# A helical minibinder against ribosomal protein L7Ae

Our target is ribosomal protein L7Ae from Bacillota: MNRLLSTISLTKRAGKLLMGFDQVKDAVLKGEAEIVLTASDLSEKSRKGMDLICEAENIESFTLPISMDEFAYEIGKRTGIIAVTDPGLAGKLRTMLSRETEK

Our starting point is an 87-residue minibinder: SNIIEREFRKFLEKQPPEYKVALVLIYLAFDDMIDLGRPDEETLKKLAEVKKLVPKEAFEQVANIFIEYADEEGREIVKEAVRIVNQ

Predicted complex (target, then binder):
Amino acid sequence: MNRLLSTISLTKRAGKLLMGFDQVKDAVLKGEAEIVLTASDLSEKSRKGMDLICEAENIESFTLPISMDEFAYEIGKRTGIIAVTDPGLAGKLRTMLSRETEK
Amino acid sequence: SNIIEREFRKFLEKQPPEYKVALVLIYLAFDDMIDLGRPDEETLKKLAEVKKLVPKEAFEQVANIFIEYADEEGREIVKEAVRIVNQ
Repeated sequence: MNRLLSTISLTKRAGKLLMGFDQVKDAVLKGEAEIVLTASDLSEKSRKGMDLICEAENIESFTLPISMDEFAYEIGKRTGIIAVTDPGLAGKLRTMLSRETEK
Repeated sequence: SNIIEREFRKFLEKQPPEYKVALVLIYLAFDDMIDLGRPDEETLKKLAEVKKLVPKEAFEQVANIFIEYADEEGREIVKEAVRIVNQ
């Protein structure tokens, strides 16, 4: 089981996952996003747009080794951009991502 | 396994919204200790803190999902974690 996908799915079920560029952008600008996660196959235009917004608001953004199709199967919406709004669940995801992608 | 997560998702769906984050964190603590192969001090401390945020019966039901469906090693890890945080 991909523990990253499972944790993202549980975050959605806990009501703490935002999905799609516009919802995530609004959350980052309002200070409601703790982290942003992007699919491996997100378009360059969307990635650049979201990266600029996250950088301006000092929000961490992670590119996952997970396609938009894999997101669709786990969370029920085909999107390349999601945000986590809960600090505790975001912290858990940061730890998972640091162990897998760091250095 | 997939059956533990499936049963947890069914349980979580029925819970009041105010408990759902804490219940997910409890689930992840048990899953972490099973993945590690032992109940570690750091995860036990986090589990004890989050346990206080939900009704006792809800905490026990999450633990029971693991105890019912995990293999023998995972079941004993979760039982030991429960004993420690319920002192």

The site on the target is mostly helical. One stretch supplies R3, S6, T7, L10, R13 and A14, another supplies G88, L89, K92 and M96, and loops add K16 and D86. So we have a hydrophobic patch around two leucines, bordered largely by positive charge, and the binder meets it with its first two helices. Every structure and binding effect here comes from computation, and none from experiment.

## The first helix and the middle of the second

We begin with E5V, on the binder's first helix, where the glutamate hydrogen-bonds to the target's S6. The variant is predicted to bind more weakly than the starting design. It settles into no reliable pose, perhaps because valine cannot make that hydrogen bond.

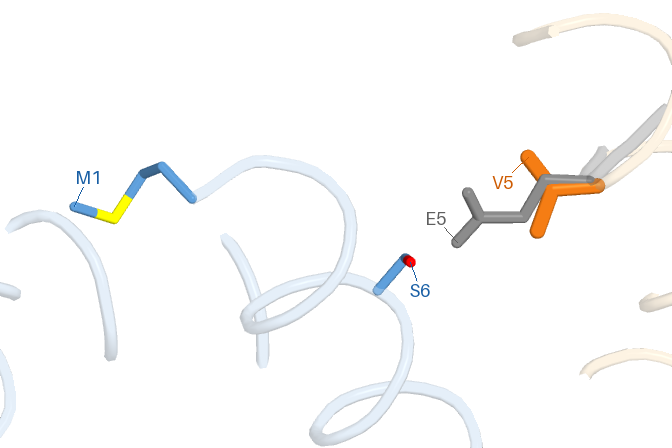
E5V near the target's M1 and S6, with the old side chain in gray, the new one in orange and target residues in blue. Here and below, any dashes link polar atoms that lie close in one sampled model; the text counts only contacts that most of the models share.

Now take L25I, on the second helix, where the leucine rests against the target's L89. Predicted binding stays about the same, so we keep leucine. Isoleucine touches the target's G88 instead, apparently trading one nonpolar contact for another.

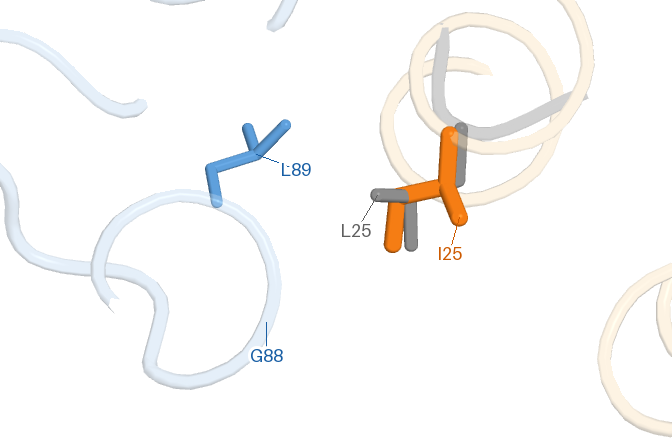
L25I beside the target's G88 and L89.

L25A shortens that same neighbor of the target's L89 to a methyl group. This is predicted to destabilize the complex. The binder's placement becomes uncertain, which suggests that the position needs more hydrophobic bulk than alanine offers.

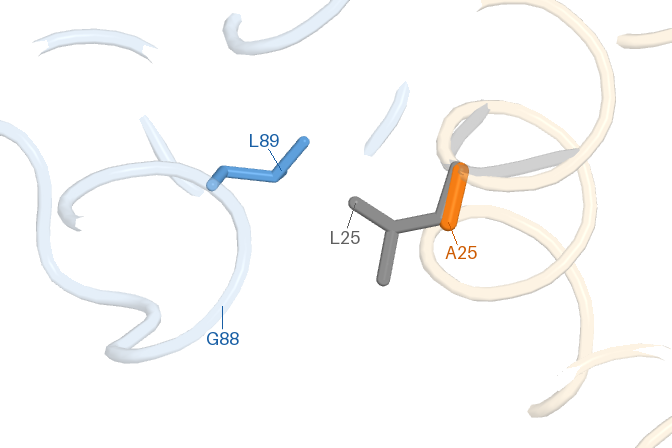
L25A laid onto the earlier design's pose, with the target's G88 and L89.

One turn along, L28R replaces a leucine that lies against the target's K92. We get weaker predicted binding. No trustworthy pose emerges, and a plausible reason is that we have put a positive charge beside a lysine.

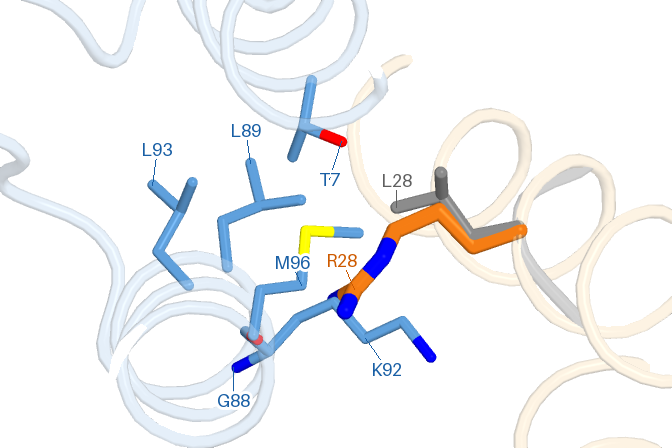
L28R laid onto the earlier design's pose, among the target's T7, G88, L89, K92, L93 and M96.

D31E lengthens an aspartate that forms a salt bridge with the target's R3. The edit is predicted to destabilize the complex, and we leave it behind. With the charge unchanged and no dependable pose to inspect, the contacts offer no explanation.

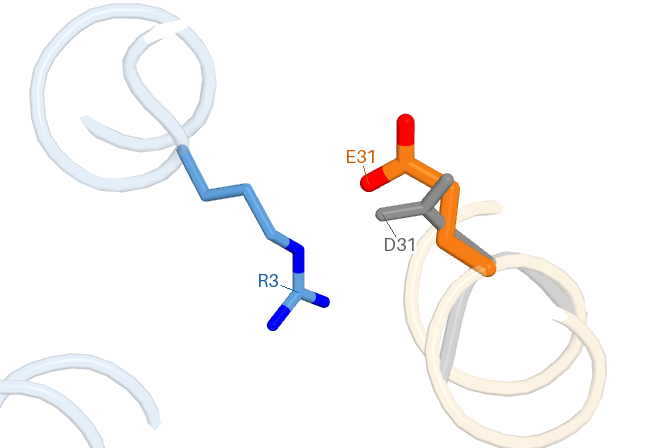
D31E laid onto the earlier design's pose, with the target's R3.

Y27H swaps the ring that leans on the target's L10. Predicted binding hardly moves, and tyrosine stays. Histidine only grazes L10, so this particular contact probably contributes little.

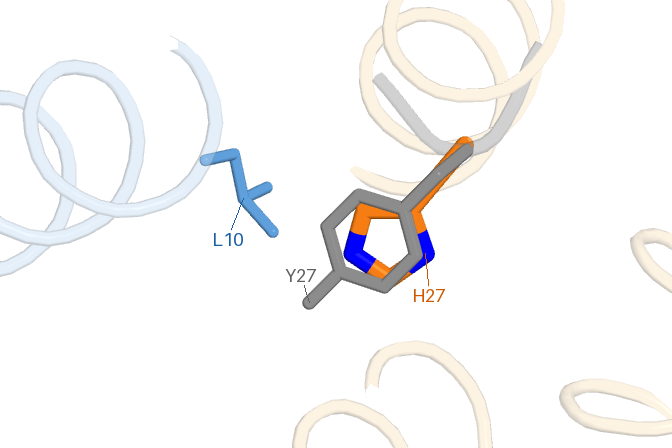
Y27H next to the target's L10.

With L28K we return to the leucine against the target's K92. This variant is predicted to bind more weakly. As with arginine, its pose is unresolved, and both results fit the idea that a positive side chain suits this basic neighborhood poorly.

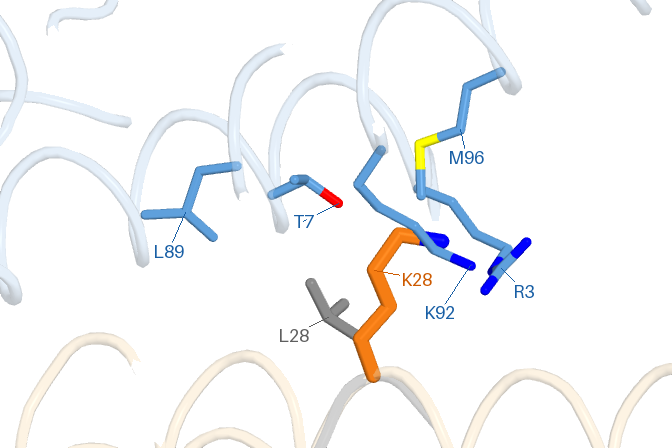
L28K laid onto the earlier design's pose, among the target's R3, T7, L89, K92 and M96.

## Around the target's R13 and A14, and away from the contact surface

A22P changes an alanine early in the second helix that has no lasting contact with the target. It is predicted to stabilize the complex, and it becomes the running best. Proline makes no lasting contact either, so the contacts cannot explain the gain. It might adjust the start of the helix, but that is a guess.

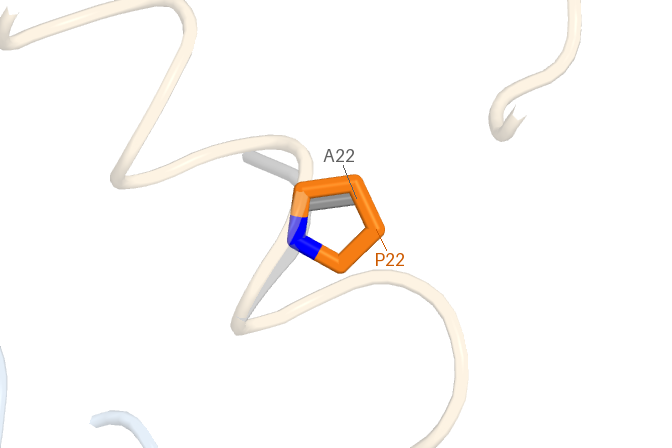
A22P, with no target residue close enough to draw.

Next is R9N, on the first helix. The binder's arginine hydrogen-bonds to the target's S9, forms a salt bridge with its E74, and lies against its R13, positive charge beside positive charge. The variant is predicted to bind far more tightly, and we carry it forward. Asparagine still touches R13 and now hydrogen-bonds to it. Replacing a likely repulsion with a hydrogen bond seems to be worth much more than the lost bonds to S9 and E74.

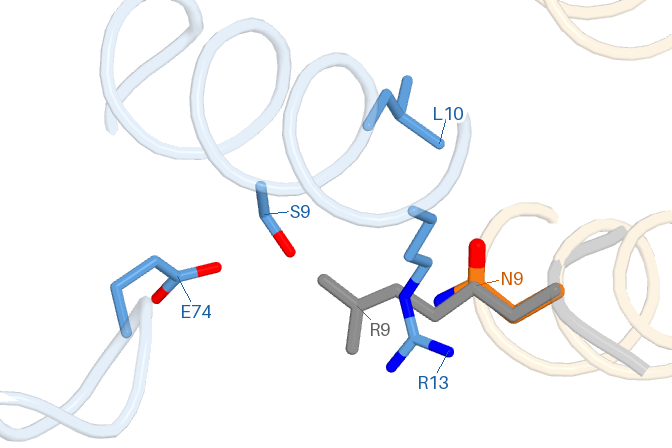
R9N with the target's S9, L10, R13 and E74.

Y69F removes a hydroxyl from a fourth-helix residue that does not steadily touch the target. The complex is predicted to be about as stable as the running best, so tyrosine remains. Phenylalanine also stays clear of the interface, which probably accounts for the indifference.

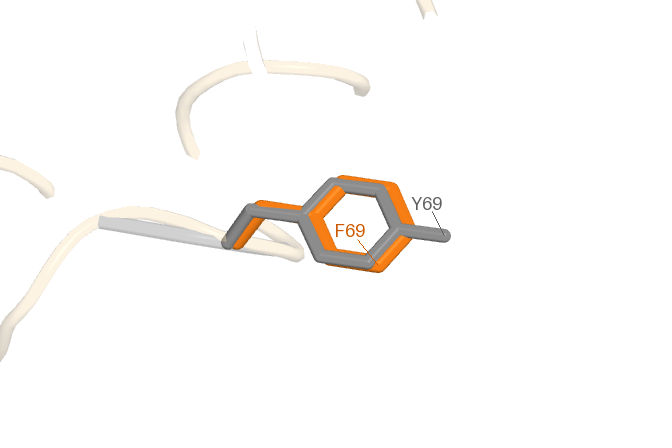
Y69F, with no target residue near enough to show.

K20V alters the second-helix lysine that sits against the target's A14. Here the binder is predicted to bind far more weakly. Yet valine keeps the A14 contact, and the binder's E13 even gains a salt bridge to the target's R13. The contacts leave this loss unexplained, though a β-branched residue is generally less comfortable in a helix than lysine.

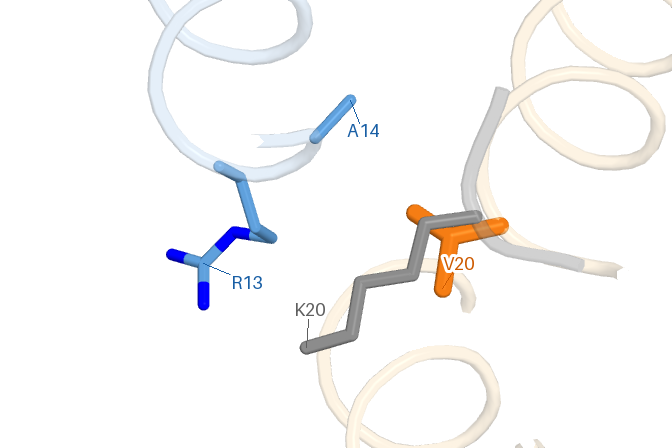
K20V near the target's R13 and A14.

## Both ends of the interface

N9E/L12K/D35T makes three edits at once. The binder's N9 hydrogen-bonds to the target's R13, its L12 brushes that arginine, and its D35 touches the target's R3. Together they are predicted to destabilize the complex severely. No convincing pose remains. Lysine could bring repulsion back near R13, or glutamate could fit less well than asparagine despite its favorable charge, but we cannot separate the three edits.

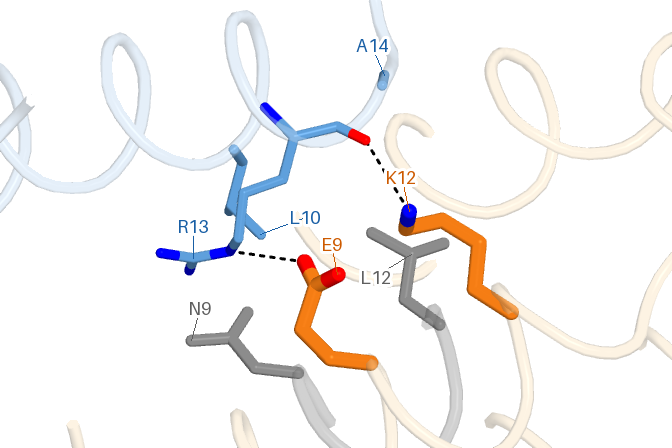
N9E/L12K with the target's L10, R13 and A14.

In A29N/D35N/A58S, the two alanines, on the second and fourth helices, have no persistent target contact, while the aspartate again is the one touching the target's R3. This combination is predicted to bind more tightly, and all three edits join the running best. The binder's N29 hydrogen-bonds to the target's K92, N35 keeps the R3 contact, and S58 stays out of the interface. The binder's L25 and L28 also pick up the target's G88 and T7, respectively. The added hydrogen bond and closer packing may both help, though no single edit can take the credit.

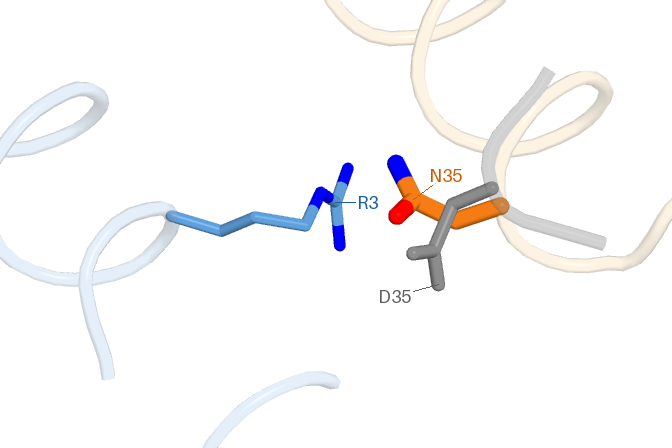
D35N beside the target's R3.

E5Y/K20V/Y27D changes the binder's partners for the target's S6, A14 and L10, in that order. The set is predicted to destabilize the complex. The binder's Y5 contacts the target's S6 and L10 and hydrogen-bonds to its S9, V20 keeps A14, and D27 scarcely reaches L10. Meanwhile the binder's V21 loses the target's D86 and L89. That lost packing may matter, and K20V was costly alone, but this trial cannot apportion the effect.

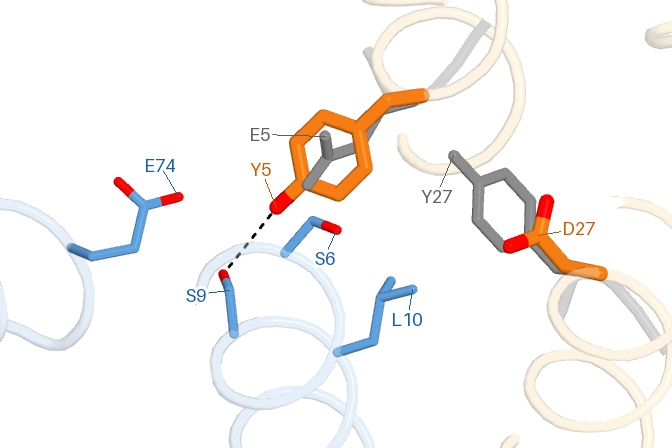
E5Y/Y27D with the target's S6, S9, L10 and E74.

## The second helix, from the target's L89 to its R3

L25E puts an acid in place of the leucine that now covers the target's G88 and L89. Compared with the running best, it is predicted to bind more weakly. Glutamate gives up that packing and comes close to the target's D86, another negative charge. Read alongside isoleucine and alanine, this suggests that the position wants a sizable nonpolar side chain.

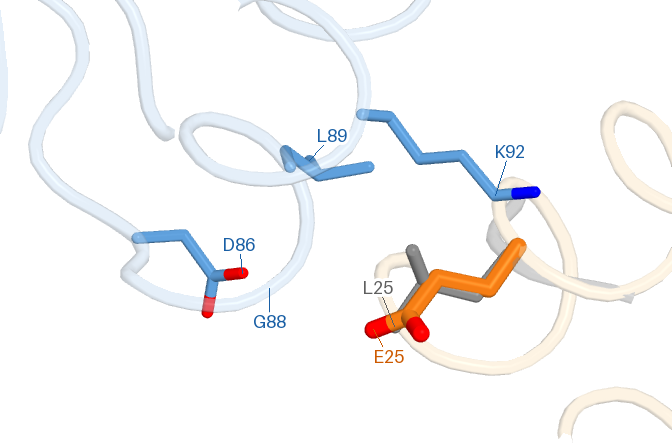
L25E among the target's D86, G88, L89 and K92.

V24W changes the valine that touches both of the target's central leucines, L10 and L89. Predicted binding is much weaker. Tryptophan contacts the target's S6, T7 and L10 and hydrogen-bonds to T7, while the binder's L28 reaches the target's M96. But position 24 lets go of L89, the binder's F8 loses L10, and its N9 loses R13 altogether. The large ring probably wedges the first helix away from the target.

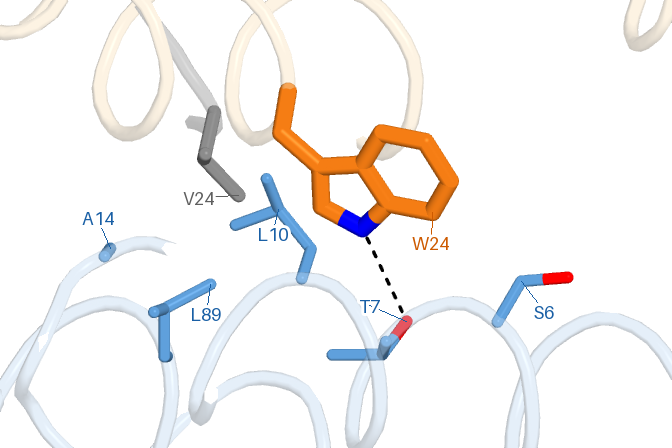
V24W with the target's S6, T7, L10, A14 and L89.

We try D31E again, now on the running best, where the aspartate still pairs with the target's R3. This time the predicted stability is essentially unchanged, and aspartate stays. Glutamate keeps the salt bridge and lies along R3, and the binder's L28 gains a backbone hydrogen bond to that arginine. However, the binder's E5 loses its bond to the target's S6, and N35 loses R3. Gains and losses may cancel, and the effect of this edit appears to depend on the design around it.

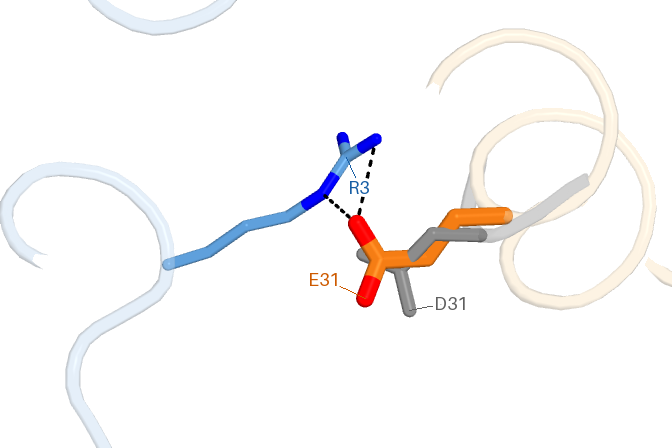
D31E beside the target's R3.

## The whole interface

The best design overall carries R9N/A22P/A29N/D35N/A58S. It has a confidently modelled interface and is predicted to bind far more tightly than the start.

Here is its sequence: SNIIEREFNKFLEKQPPEYKVPLVLIYLNFDDMINLGRPDEETLKKLAEVKKLVPKESFEQVANIFIEYADEEGREIVKEAVRIVNQ

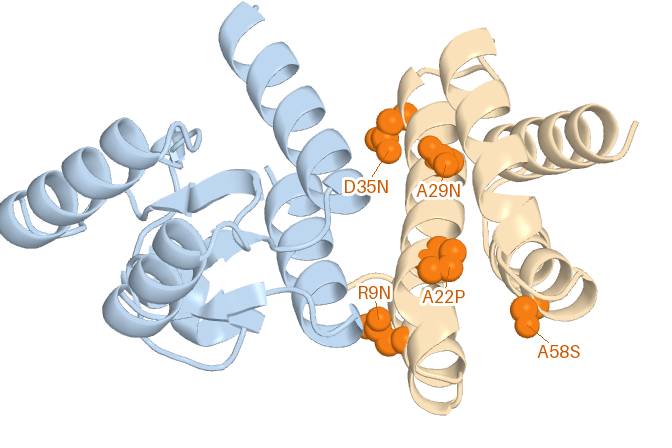
The final complex, with the target in pale blue, the binder in pale orange and the side chains that differ from the start as orange spheres.

So what does this target want? The predictions favor a closely fitted hydrophobic center over its L10 and L89, supplied by the binder's F8, V21, V24, L25 and L28. Position 24 does better with compact valine than with tryptophan, position 25 takes leucine or isoleucine, and position 27 tolerates histidine in place of tyrosine.

Around that center, they favor neutral polar or acidic partners for the target's positive charges. Asparagine at binder position 9, facing the target's R13, is the clearest case. The binder's D31 and D32 pair with the target's R3, and D32 also reaches K92. The binder's N29 and N35 complete that edge, although they are supported only as part of a group. The predictions also favor keeping the binder's E5 at the target's S6, its K20 at A14, and its P22, for reasons the contacts don't reveal.

What they disfavor in the binder is arginine at 9, a positive charge at 28, alanine or glutamate at 25, valine at 5 or 20, and bulk at 24 that gains local contacts at the expense of those on the first helix.